Scientist: How does a nanobody get a grip on a mostly helical surface where nonpolar side chains lie among charged ones? Covering the first kind shields them from water, but covering the second can be costly. The surface here belongs to a DUF3077 domain-containing protein from Pseudomonas.

Target sequence: MATTSQANALSDARVEISRIADSLSEQILDQQIAYAAGYIRCAQDHMLITVDHWKALTDEIEAENHSWRSRHAGQPK

Starting nanobody: DVQLVESGGGLVQPGGSLRLSCAASGFTFSDSIMGWFRQAPGKEREFIGAIDSSGVLPFYAISEKGRFTISRDNSKNTLYLQMNSLRPEDTAVYYCAKLESSGGAIYDEVDYWGQGTLVTVSS

Backbone model:
Amino acid sequence: MATTSQANALSDARVEISRIADSLSEQILDQQIAYAAGYIRCAQDHMLITVDHWKALTDEIEAENHSWRSRHAGQPK
Amino acid sequence: DVQLVESGGGLVQPGGSLRLSCAASGFTFSDSIMGWFRQAPGKEREFIGAIDSSGVLPFYAISEKGRFTISRDNSKNTLYLQMNSLRPEDTAVYYCAKLESSGGAIYDEVDYWGQGTLVTVSS
Repeated sequence: MATTSQANALSDARVEISRIADSLSEQILDQQIAYAAGYIRCAQDHMLITVDHWKALTDEIEAENHSWRSRHAGQPK
Repeated sequence: DVQLVESGGGLVQPGGSLRLSCAASGFTFSDSIMGWFRQAPGKEREFIGAIDSSGVLPFYAISEKGRFTISRDNSKNTLYLQMNSLRPEDTAVYYCAKLESSGGAIYDEVDYWGQGTLVTVSS
């Protein structure tokens, strides 16, 4: 069941996920992934997202992580 | 062949604790989102929780209220469910599940199920 607060939490989580792509190094990548995960965990603990939202957001993080590492394969960390 | 083998079930008194294990093989465990489900007699299979591929982001069904902890050890290809403060209502067959990586509703996205392990909570 989605509410306005749930829609806002989902949108905010996706903003944090979108920042993963902009990471300037592997260290920053790992930090931004952890930050996005922390946001999602907080939203879950406050019942702002459903399991389906959690699954979708988790898939998005994995896709961004994979994409970033592909683009930076063989480069200095 | 994908295999998921649950263990650790058994008889436990109310208020007690159990730790379930799920040994995984036949796929890259560290790339997979994993989940736990249960099915009580005469009821539909119920989602308990899931955990991301790295083990840092679990999700729990609201009904668990902090009694259960999902974790994983990617070096051992093993998923865990720590259950505390067990109640008779927790009596069920518990299933380990490998979830699809391509999104969708959690109940519709199970790739593979384990065979299950029986947990009985009874005085």

Colleague: Both the structures and the outcomes are computed, with each design judged at its predicted interface, so nothing here is measured.

Scientist: What does E100R do in the binder's CDR3 loop?

Colleague: It is predicted to be neutral, so the start remains the reference, the best design so far. Arg100 has a backbone hydrogen bond with target Lys55, but the start has no reliable binding geometry to compare with.

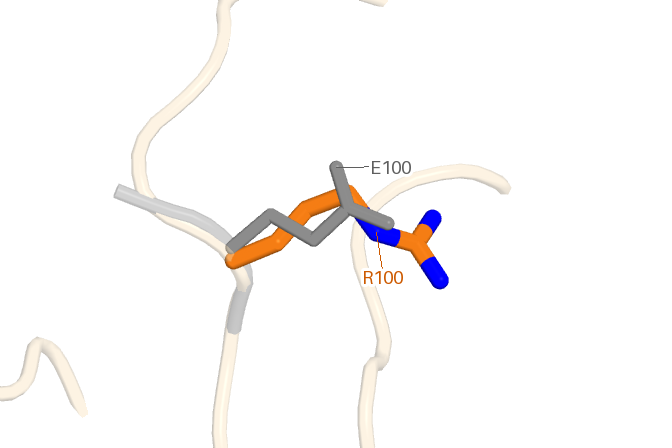
E100R, with the old side chain gray and the new one orange; target residues, blue in close-ups, are too distant to be drawn here. In every panel, a dashed line is a polar contact in that particular model; the text counts only contacts that most of the models share.

Scientist: What about I51R in CDR2 with A105Y in CDR3?

Colleague: That design ranks lower and is set aside. Both side chains grow, but neither this design nor the reference is placed reliably on the target, so contacts cannot explain the drop.

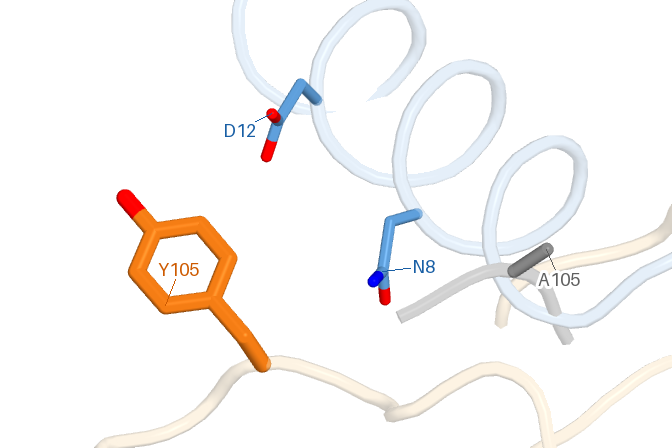
A105Y with target Asn8 and Asp12, the old binder overlaid on the new pose.

Scientist: And P58Q in CDR2?

Colleague: Computed binding stays about level, and the reference stands. Glutamine replaces a rigid ring with a flexible polar chain, yet the binder's placement remains uncertain.

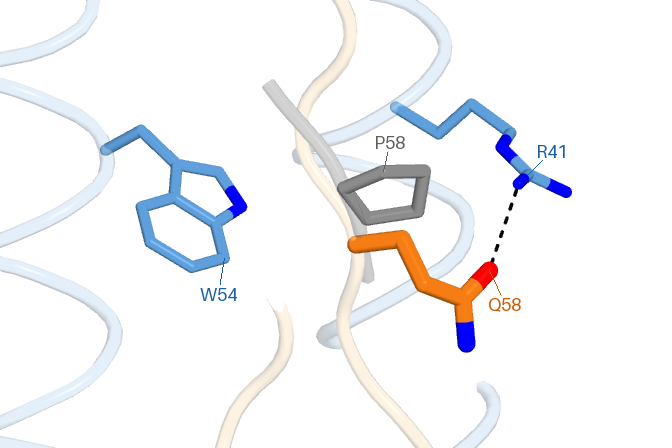
P58Q beside target Arg41 and Trp54.

Scientist: Suppose CDR2 takes A50K and F59Q together.

Colleague: The pair is predicted to be deleterious and is dropped. Adding a charge and removing an aromatic ring may cost nonpolar packing, but there are no dependable contacts to check, and neither change can be singled out.

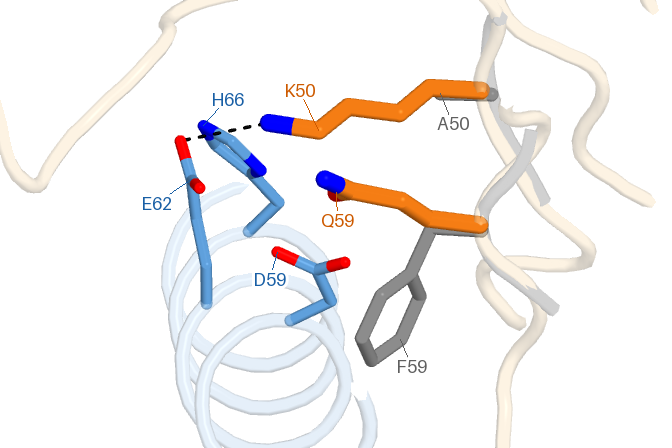
F59Q and A50K with target Asp59, Glu62 and His66, the old binder overlaid on the new pose.

Scientist: How do L57T and P58A fare in the same loop?

Colleague: Computed binding goes down, so the start is still the reference. Leucine becomes smaller and more polar while the proline ring disappears, but with no settled pose the cause is unclear.

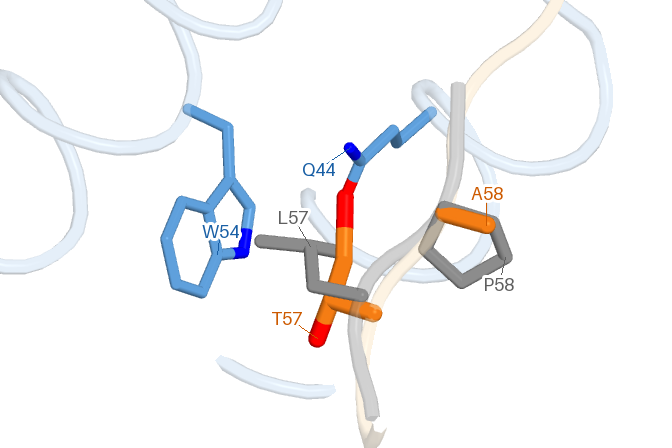
L57T and P58A with target Gln44 and Trp54, the old binder overlaid on the new pose.

Scientist: What comes of A105S in CDR3?

Colleague: It ranks about the same and is not kept. With or without the added hydroxyl, the predictions leave open how the binder sits.

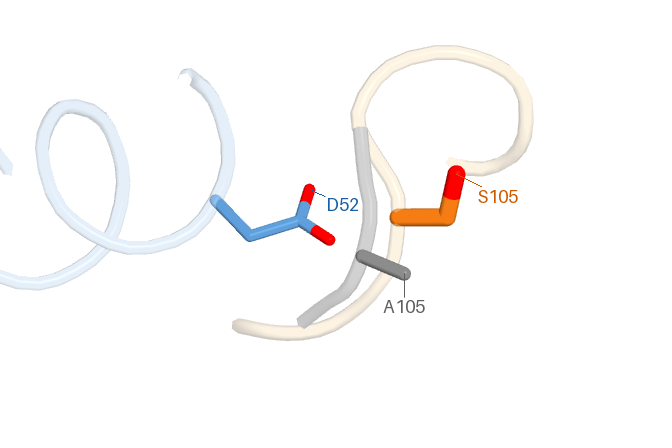
A105S near target Asp52.

Scientist: And P58T in CDR2?

Colleague: This change is expected to enhance affinity, and the design becomes the reference. A defined pose emerges, in which binder Thr58 has backbone hydrogen bonds with target Gln44 and Trp54. Proline lacks a backbone NH and restricts the chain's shape, so replacing it could permit that pairing. Glutamine also has an NH and brings no gain, however, so threonine probably adds something of its own, perhaps the preference of its branched side chain for an extended backbone.

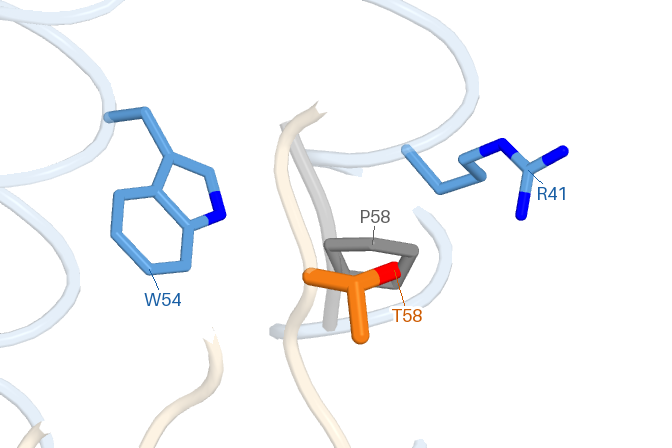
P58T beside target Arg41 and Trp54.

Scientist: On that background, what does A105T do in CDR3?

Colleague: The design ranks higher, and the change is carried forward. Binder Ala105 and Thr105 both only graze target Asp52, so the contacts do not account for the gain.

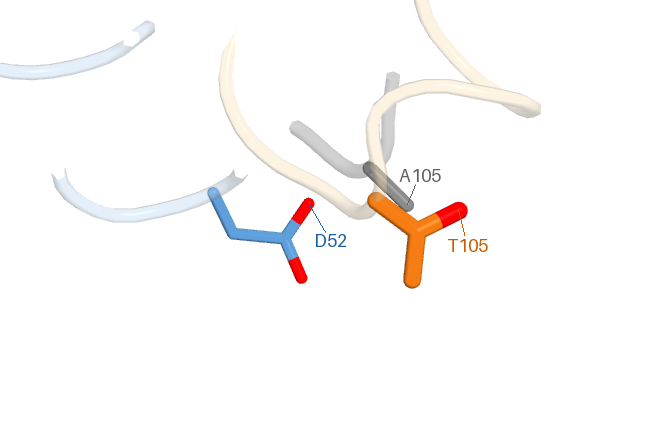
A105T near target Asp52.

Scientist: What about D52Y in the binder's CDR2?

Colleague: Computed binding goes down sharply, and the reference holds. The binder's Asp52 lies near target Glu62, an unfavorable meeting of negative charges. Tyrosine removes the charge, but the binder no longer has a reliable placement. The ring may be too large for the space.

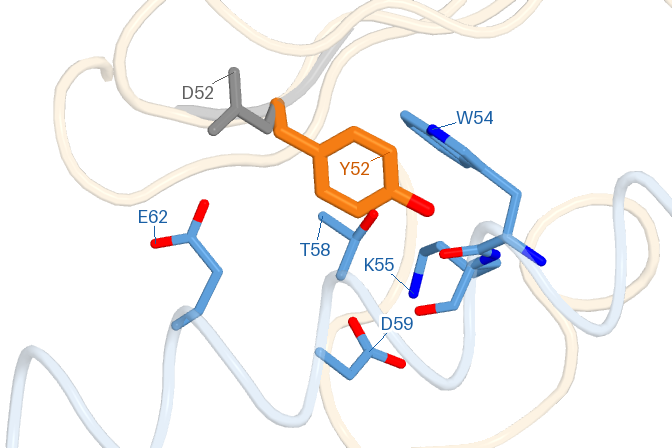
D52Y overlaid on the earlier design's pose, with target Trp54, Lys55, Thr58, Asp59 and Glu62.

Scientist: How about T105S with E109S, both in CDR3?

Colleague: Together they are predicted to be beneficial, giving a new reference. Binder position 105 still just brushes target Asp52. Binder Glu109 rests against target Lys55 and forms a salt bridge with it, but is also close to target Asp59, whereas Ser109 hardly reaches the lysine. Elsewhere, binder Leu57 gains contact with target Thr58. Relief from repulsion may outweigh the lost salt bridge, though the gain belongs to the pair.

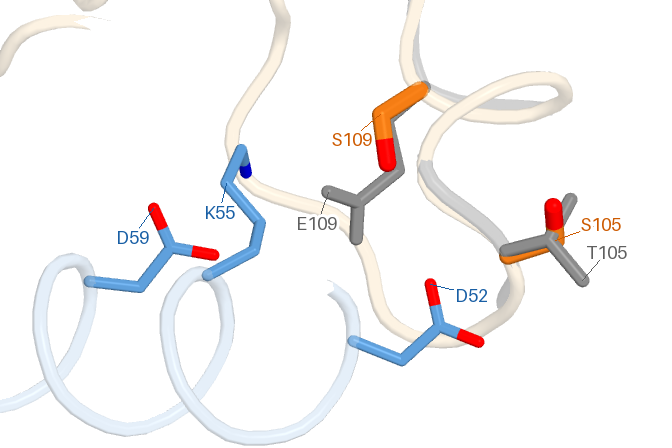
E109S and T105S with target Asp52, Lys55 and Asp59.

Scientist: What happens with G104Y in that loop?

Colleague: It ranks far lower and is discarded. Binder Gly104 has only a glancing contact with target Asp52, yet with tyrosine the pose becomes uncertain. Glycine allows backbone turns that other residues resist, and the loop may depend on one.

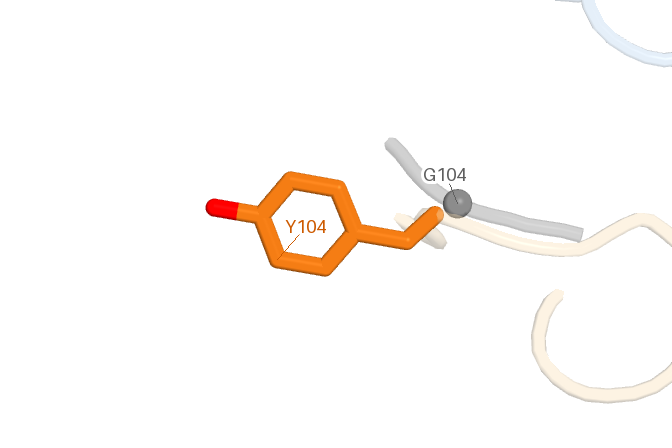
G104Y overlaid on the earlier design's pose, with no target residue near enough to be drawn.

Scientist: And D52S in CDR2 combined with E100R in CDR3?

Colleague: Computed binding goes up, and both enter the reference. Binder Ser52 lightly touches target Trp54, Thr58 and Glu62, without aspartate's like charge next to that glutamate. Binder position 100 keeps its backbone hydrogen bond with target Lys55, while binder Leu57 trades contact with target Thr58 for target Ile61. Removing a charge without adding tyrosine's bulk is a plausible explanation. Still, the neutral result for E100R alone comes from a different background, so D52S cannot take sole credit.

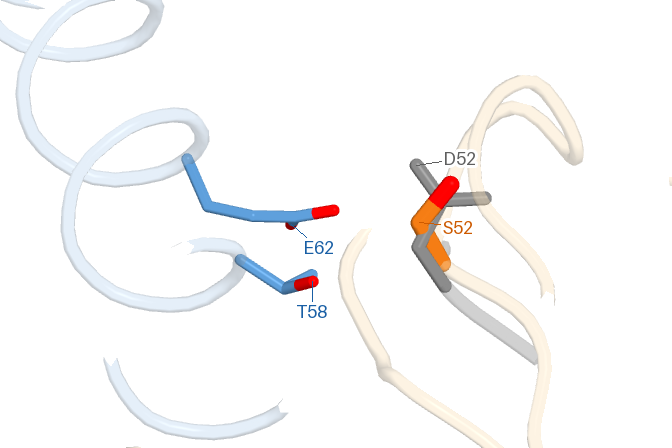
D52S with target Thr58 and Glu62.

Scientist: What do V56G in CDR2 and I106V in CDR3 do?

Colleague: They are expected to reduce affinity, so neither is kept. Binder position 56 skims target Ala37 either way. Binder Val106 retains isoleucine's contact with target Val51 and the backbone hydrogen bond with target Asp52, but no longer lies against target Lys55. That shorter reach may matter, as may the extra flexibility of glycine.

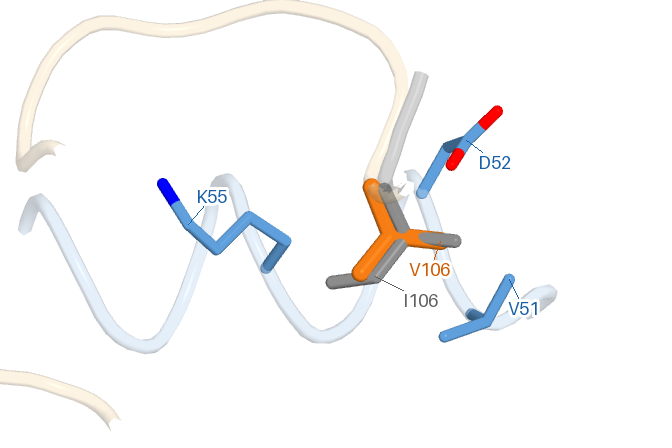
I106V with target Val51, Asp52 and Lys55.

Scientist: How does L57V in CDR2 compare?

Colleague: It is predicted to be strongly deleterious, and leucine stays. Binder Leu57 nestles among target Ala37, Ile40, Trp54 and Ile61, while valine loses both isoleucines. As valine is also nonpolar, this patch seems to need leucine's length and shape.

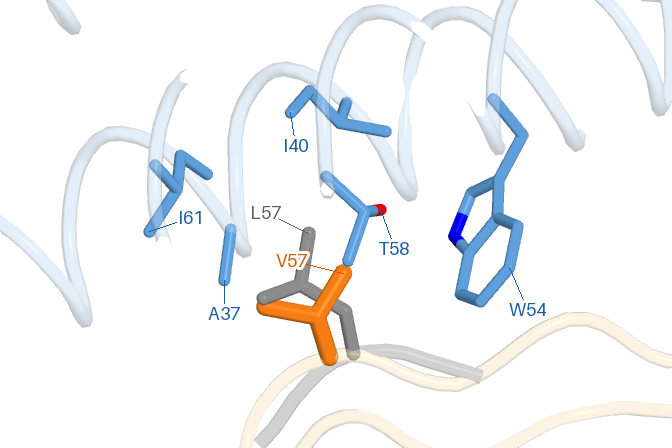
L57V with target Ala37, Ile40, Trp54, Thr58 and Ile61.

Scientist: And I33A in CDR1?

Colleague: That design ranks much lower, leaving the reference in place. Binder Ile33 lies across target Trp54, Lys55, Thr58 and Glu62, whereas alanine scarcely meets the lysine. Even charged and polar side chains offer carbon surfaces for packing, and a methyl group probably leaves this stretch of helix uncovered.

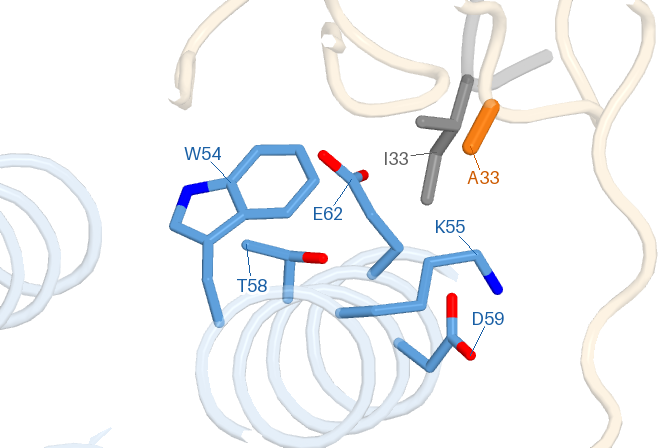
I33A with target Trp54, Lys55, Thr58, Asp59 and Glu62.

Scientist: What about D31S in CDR1 with I106P in CDR3?

Colleague: The combination is expected to reduce affinity greatly and is rejected. In the reference, binder Asp31 has no consistent target partner, while binder Ile106 meets target Val51 and Lys55 and has its backbone hydrogen bond with target Asp52. The variant has no dependable pose. Proline could disrupt both packing and backbone pairing, but its effect is not isolated.

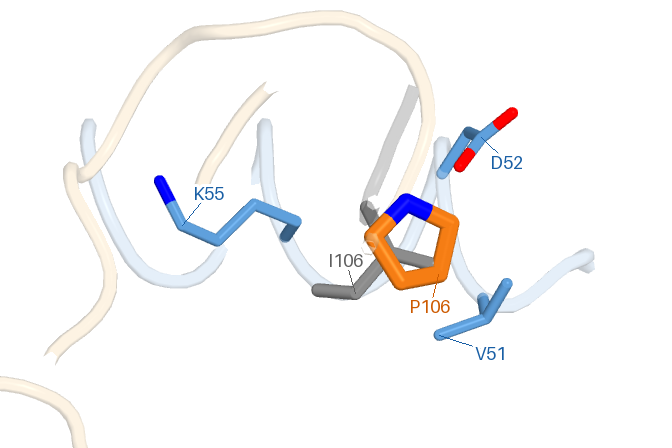
I106P overlaid on the earlier design's pose, with target Val51, Asp52 and Lys55.

Scientist: And G103A with I106T in CDR3?

Colleague: Computed binding goes down steeply, and the reference is unchanged. Binder Gly103 makes no lasting contact with the target, unlike Ile106, and after the changes the binder's placement is uncertain. Threonine may pack poorly against target Val51 and Lys55, alanine may distort the loop, or both.

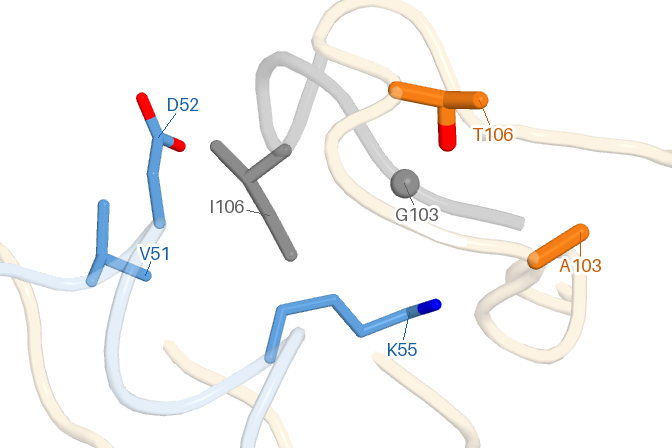
I106T and G103A overlaid on the earlier design's pose, with target Val51, Asp52 and Lys55.

Scientist: Which design ranks highest overall?

Colleague: The one that differs from the start by D52S, P58T, E100R, A105S and E109S. It ranks far higher than the start, and its interface is predicted with confidence.

Final nanobody: DVQLVESGGGLVQPGGSLRLSCAASGFTFSDSIMGWFRQAPGKEREFIGAISSSGVLTFYAISEKGRFTISRDNSKNTLYLQMNSLRPEDTAVYYCAKLRSSGGSIYDSVDYWGQGTLVTVSS

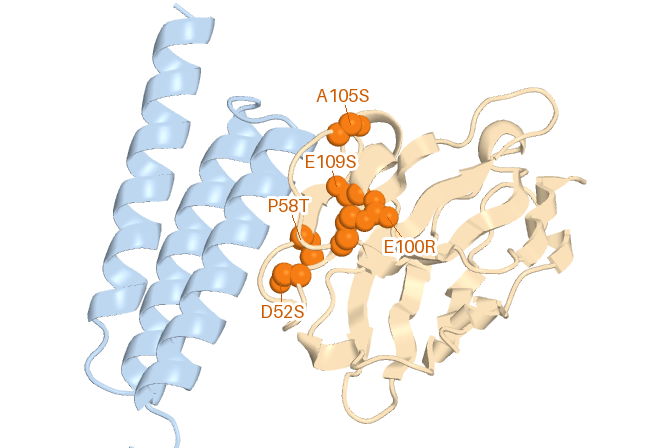
The whole final complex, with the target pale blue, the binder pale orange and side chains that differ from the start as orange spheres.

Scientist: So what does this target want from a binder?

Colleague: The predictions favor nonpolar side chains with enough reach around target Trp54 and Val51. The clearest cases are binder Ile33 and Leu57, with support for Ile106 coming only from paired changes. In the modelled complex, binder Ala50 and Phe59 also meet target Trp54, and the framework's Phe47 and Ile62 cover target Val51 and Met47, respectively, though none is varied alone. Threonine is the preferred residue among those tried at binder position 58. Backbone hydrogen bonds there and at binder positions 100 and 106 accompany the packing, as do hydrogen bonds between binder Ser53 and target Glu62.

Near target Glu62 and Asp59, the favored designs carry small, uncharged serines at binder positions 52 and 109, although each arrives with a second change. The predictions argue against shortening the main nonpolar side chains, against a bulky ring at binder position 52 or 104 and, more tentatively, against setting acidic side chains beside the target's own.